# Reading a minibinder's interface with X325

The target, lytic polysaccharide monooxygenase-like protein X325 from Hypocrea jecorina: HTVMVYPGWRGNNLITNETFPYGMQWMYPCGGMGTSRNRTYWPTTGGAVSFQPGWFRGHLQAQLQINLGYGTDGPDGGPPNMSNIMVKPFMLLGPTNNPYPGTVCLPQVPLPAGANVSAGDRATIQVVEQAQHGASLYSCVDIIFAEPGDPRIPIVNETNCFNSTQFGFAQIYTVTTQEPSLDVI

The starting minibinder, 85 residues long: QSILDKFSDDDYRFIRDKLRKWVREERGITRFEFWAAPFRDPQNPQLNLFVRAGDDIFMLTLTQADIDITPERVVELFQKAIAQQ

Predicted starting complex, target first:
Amino acid sequence: HTVMVYPGWRGNNLITNETFPYGMQWMYPCGGMGTSRNRTYWPTTGGAVSFQPGWFRGHLQAQLQINLGYGTDGPDGGPPNMSNIMVKPFMLLGPTNNPYPGTVCLPQVPLPAGANVSAGDRATIQVVEQAQHGASLYSCVDIIFAEPGDPRIPIVNETNCFNSTQFGFAQIYTVTTQEPSLDVI
Amino acid sequence: QSILDKFSDDDYRFIRDKLRKWVREERGITRFEFWAAPFRDPQNPQLNLFVRAGDDIFMLTLTQADIDITPERVVELFQKAIAQQ
């Protein structure tokens, strides 16, 4: 399970009696959470994304990726899809099973390839965790793009963006369904 | 049929058990993990399969174009990838 910290999150979607049905992070695209009434400002040039992976058993290692959905033409005033990759899949080592599992921060997440955004444009950032226990887990934040330096963008600091020392990062080797290329050594 | 529902529990056990045995016996590697996770994008569903062999992690992404893939082929693809490292 993953809880977003910066630039925000749609709300608590950890599975509890209090968060049902919204505490079901396996529900695509945003873990059963509806679009936020209040959006957070985020830079048109990309910015920080931080989150706390773990929370439950089966998270000692997990594949993570970060996607972006543009606009508000989709369900509940959110984006119609989350098909735009900001951070390609990578492996996170060392998430804990504890309720406060530590923090991961990527301080400068780029926009997707070919992005053309302007200040005021609305979007949704999606963090996807594919954990060892076999679930895909989704956590989202709804944003409004702003020019870099806009005072409405929440300040990035050591409280909301840091990497806990127990976490490691590993490269994922891609396997393909095709025959190896003629360039394979 | 969706690629997300392609493999039964028996199929997953076959893949895991074949790969664990092969990695141990042919590569001398005892640290082995296998897991799968669905990416539930309704326009582009993807079934992601992961193998940890020692310190290395391998990811095979299956899309709807791969609907005819067999568990045996999955084993072969991971064996090739692991052997190349």

The site combined a strand surface, including target Q61, Q63, M91 and Q130, with neighboring loops. The binder's first strand and the loop after it reached target S136, Y138 and Y28. Its second strand faced the glutamines, and its third paired backbone to backbone with target Y173 and V175.

Every structure and outcome here was computed rather than measured, with effects judged by comparing predicted interfaces. Each step was built on, and compared with, the best design so far, called the working design.

## The first strand and the interface edges

Step 1 combined E33D, D41N and D66Y. Binder E33 had hydrogen-bonded to target Q61 and Q132, D41 had rested on target Y28, and D66 had bonded to target T177. Per the model, the trio probably did not alter affinity, and it was set aside. D33 and N41 preserved the old contacts, as similar polar groups often can, while Y66 only grazed T177.

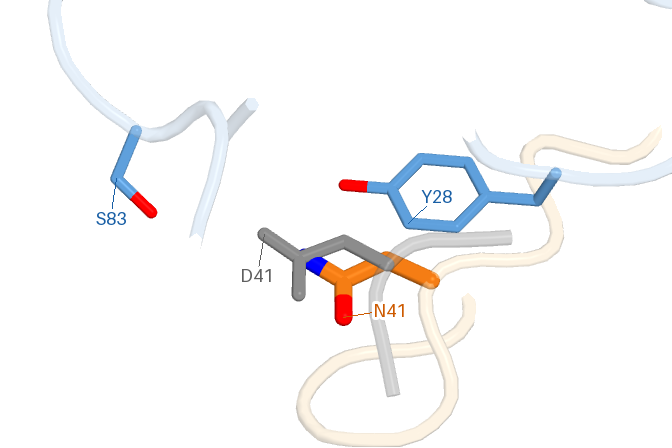
D41N beside target Y28 and S83, with the old side chain gray, the new one orange and target residues blue. Here and below, any dashes link polar atoms that lie close in one sampled model; the text counts only contacts that most of the models share.

Step 2 made D5N, E33D and P38K. Binder D5 had no lasting partner, E33 had bonded to the two target glutamines, and the P38 backbone had bonded to target S136. With these substitutions, the binder was predicted to hold the target more firmly, and all three entered the working design. N5 stayed free, D33 only brushed the glutamines, and K38 kept the backbone bond. These contacts did not explain the gain.

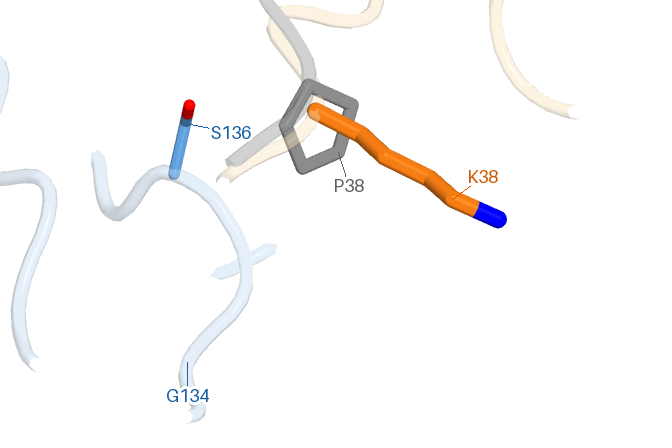
P38K with target G134 and S136.

Step 3 tried R73K in the binder's second helix, where arginine had formed a salt bridge with target E179. Once lysine was in place, the binder was expected to bind more loosely, so R73 stayed. K73 found no regular partner, and hydrogen bonds to target Y28, Q130 and Y138 disappeared elsewhere. The cost may have reflected this wider rearrangement.

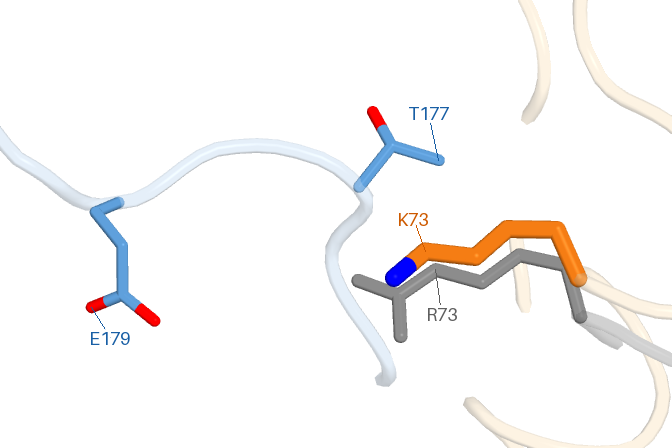
R73K near target T177 and E179.

Step 4 introduced R40G at a binder loop residue whose backbone had bonded to target Y138. The model suggested that affinity was probably unchanged, and R40 was retained. Glycine made the same bond, which needs no side chain. The salt bridge from binder R73 also vanished, suggesting that it was dispensable.

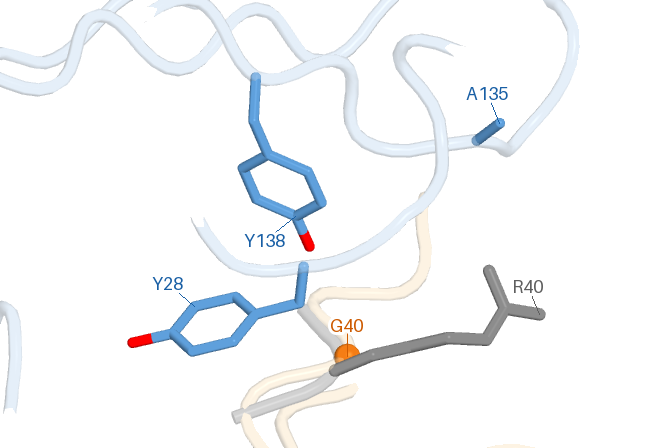
R40G among target Y28, A135 and Y138.

## The second and third strands

Step 5 joined I57G and M59F in the third strand with K80W in the second helix. I57 had lain against target M91, M59 had touched target P89 and I172, and K80 had paired with target E179. The modelled binder held the target less firmly and was dropped. Strand pairing survived, F59 kept its predecessor's partners, and W80 reached target P180, S181 and L182, but G57 lost M91. Glycine removes packing surface and makes strands more flexible, a plausible cost that this combination could not isolate.

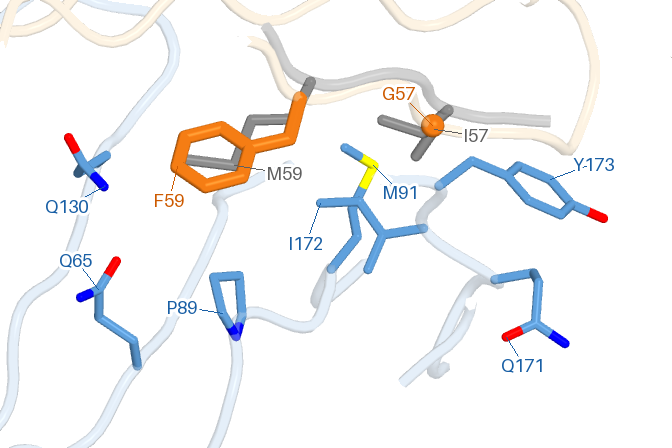
M59F and I57G with target P89, M91, Q171, I172 and Y173.

Step 6 brought together D41G, F50K and A81Y. D41 had bonded to target Y28, F50 had covered target Q63 and Q130, and A81 had touched target V175. Once these were introduced, predicted binding became looser, and none was kept. G41 nearly lost Y28, K50 hydrogen-bonded to both glutamines, and Y81 added target T174 and E179. The new contacts apparently failed to repay the lost packing, though no single substitution could be blamed.

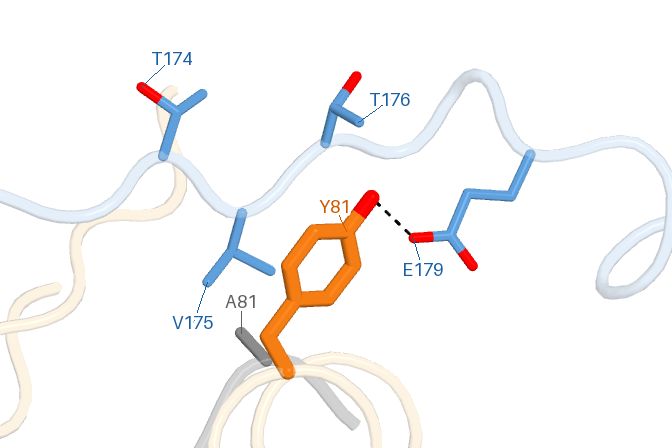
A81Y alongside target T174, V175, T176 and E179.

Step 7 made F50Q alone, replacing the second-strand ring that lay over target Q63 and Q130. Per the model, this probably lowered affinity sharply, so F50 remained. Q50 bonded to Q63 but no longer packed against either glutamine. Glutamine amides have flat faces, and a broad ring seemed to suit them better than a flexible polar partner did.

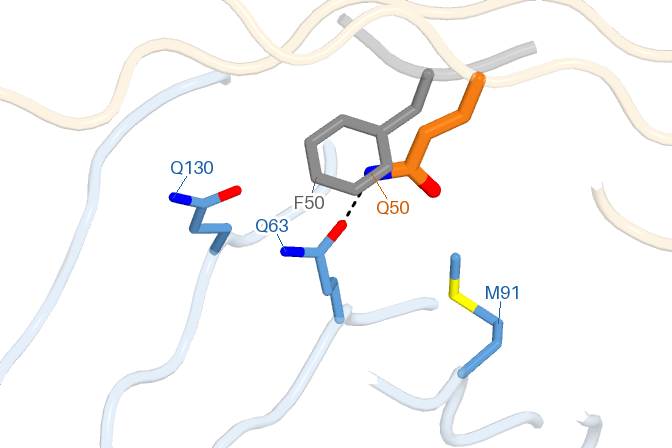
F50Q facing target Q63, M91 and Q130.

## Around target Q130, S136 and Y138

Step 8 combined A36S, K38P and D66E. A36 had skimmed target G134, the K38 backbone had bonded to target S136, and D66 had engaged target T177. With this set, the binder held the target less firmly in the prediction, and the working design stood. Each position kept its partner, and P38 added target A135. Packing lost by binder F50, M59 and L60 might have mattered, but the responsible substitution was unclear.

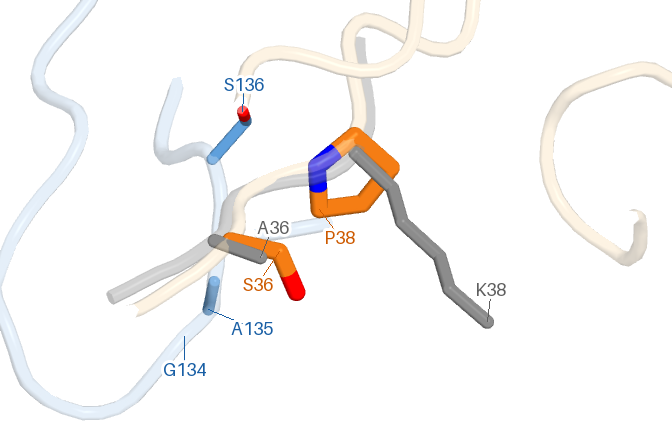
K38P and A36S beside target G134, A135 and S136.

Step 9 placed K38P with K18S and D55E. Of the old residues, only K38 had a persistent contact, its backbone bond to target S136. Once altered, the binder was expected to bind about as before, and the set was not retained. P38 preserved the bond, while S18 and E55 remained unengaged. This argued against position 38 alone explaining step 2 or step 8.

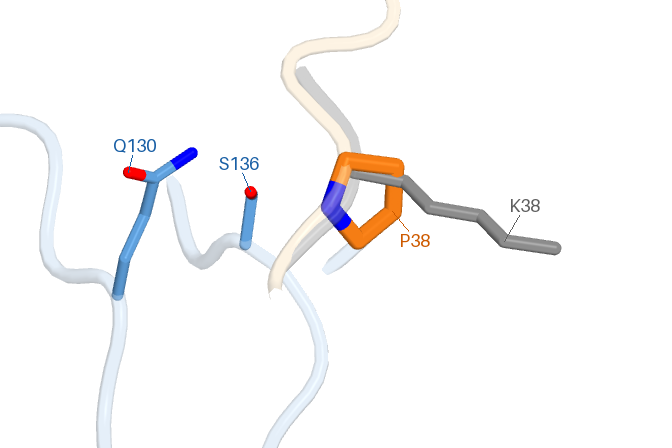
K38P with target Q130 and S136.

Step 10 tried N48T in the second strand, where asparagine had both touched and hydrogen-bonded to target Q130. According to the model, affinity probably fell steeply, and N48 was kept. The variant could not be placed reliably on the target, so its contacts were unknown. Threonine's shorter, branched side chain may have been unable to reach Q130 as the amide had.

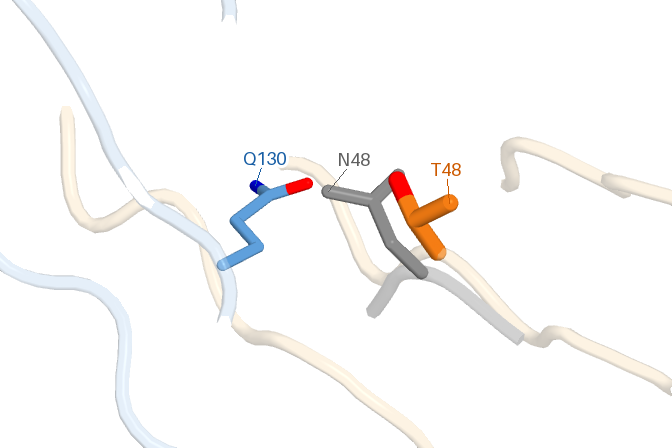
N48T opposite target Q130.

Step 11 made D33T, R40V and D66Q. D33 had lightly touched target Q61 and Q132, the R40 backbone had bonded to target Y138, and D66 had bonded to target T177. With these, the modelled binder held the target far less firmly and was discarded. T33 only grazed Q132, V40 kept the backbone bond, and Q66 touched T177 without bonding. Binder F39 also lost target Y28, and F50 lost target Q130, suggesting a broad disturbance that could not be assigned to one substitution.

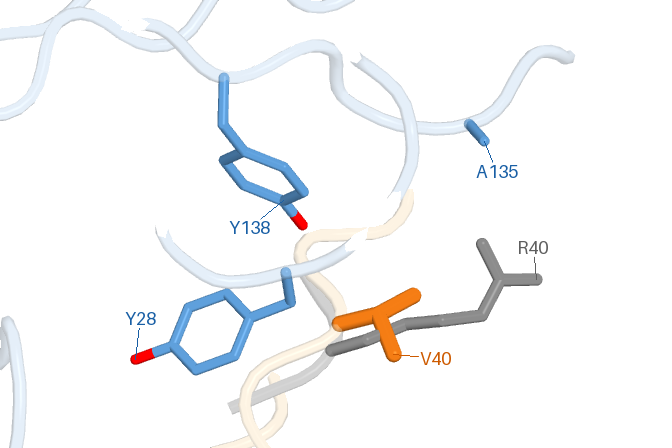
R40V near target Y28, A135 and Y138.

Step 12 introduced F39H in the first strand, where phenylalanine had nestled among target Y28, V128 and Y138. Once histidine was present, the binder was predicted to bind more tightly, and H39 joined the working design. It lost V128 but stayed against both tyrosines and gained a hydrogen bond to Y138. The likely advantage was a ring that could pack and bond at once.

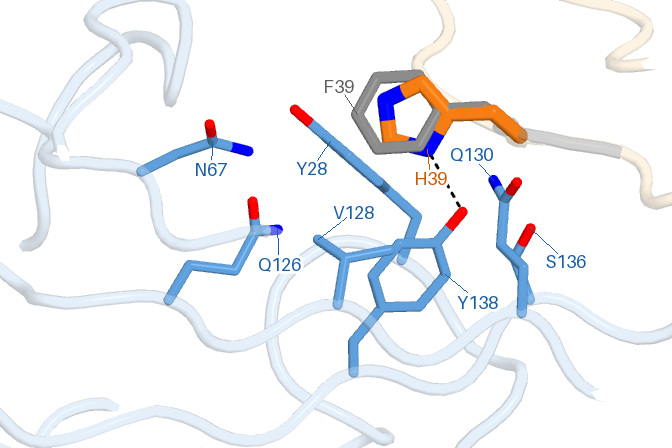
F39H surrounded by target residues including Y28, V128 and Y138.

## The paired edges of the binder's sheet

Step 13 combined K38T, R40A and D56Y. The K38 backbone had bonded to target G134 and S136, and that of R40 to target Y138, while D56 had leaned on target Y173. Per the model, affinity probably stayed the same, and none was carried forward. Those contacts persisted, with T38 adding backbone pairing to S136. Positions 38 and 40 seemed to work mainly through their backbones.

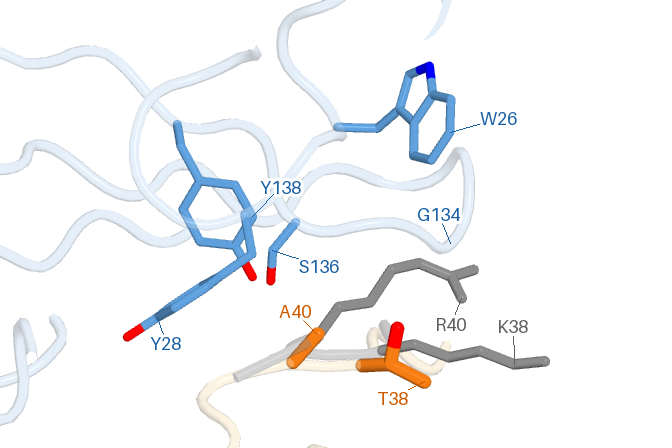
K38T and R40A with target W26, Y28, G134, S136 and Y138.

Step 14 made I57W in the third strand, where isoleucine had touched target M91 and paired with the backbone of target Y173. With tryptophan, the binder was predicted to hold the target far more firmly, and the substitution was kept. W57 preserved both contacts, spread onto target L93, A170 and I172, and hydrogen-bonded to target Q61. Its large indole probably covered a hydrophobic patch that isoleucine had only partly reached, while offering an NH to the polar rim.

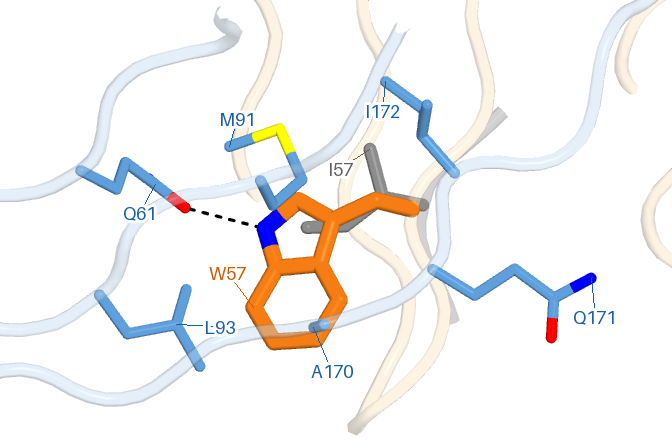
I57W among target Q61, M91, L93, A170 and I172.

## The whole interface

The best design overall carried D5N, E33D, P38K, F39H and I57W. Its interface was modelled with confidence, and its predicted binding was far stronger than at the start.

Its sequence: QSILNKFSDDDYRFIRDKLRKWVREERGITRFDFWAAKHRDPQNPQLNLFVRAGDDWFMLTLTQADIDITPERVVELFQKAIAQQ

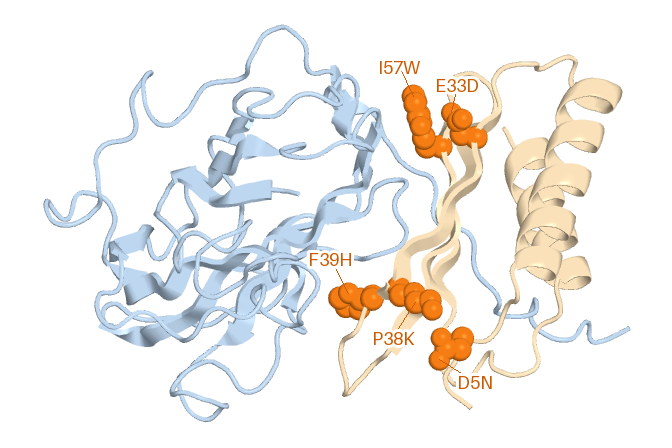
The final complex, with the target pale blue, the binder pale orange and side chains that differ from the start as orange spheres.

The predictions favored a binder sheet anchored by backbone bonds at both edges, to target G134 and S136 on one side and Y173 and V175 on the other. On that sheet they favored tryptophan at binder position 57 for the patch around target M91, and histidine at 39 for target Y28 and Y138. In the middle, they preferred an aromatic ring at 50 over target Q63 and Q130, and an asparagine amide at 48 for Q130.

Binder positions 38 and 40 tolerated several side chains, and arginine was preferred to lysine at 73. The clearest things to avoid were threonine at 48 and a flexible polar residue at 50. Glycine at 57 was also suspect, though it was tried only in combination. On this target, a new hydrogen bond appeared most useful when it came with ring packing instead of replacing it.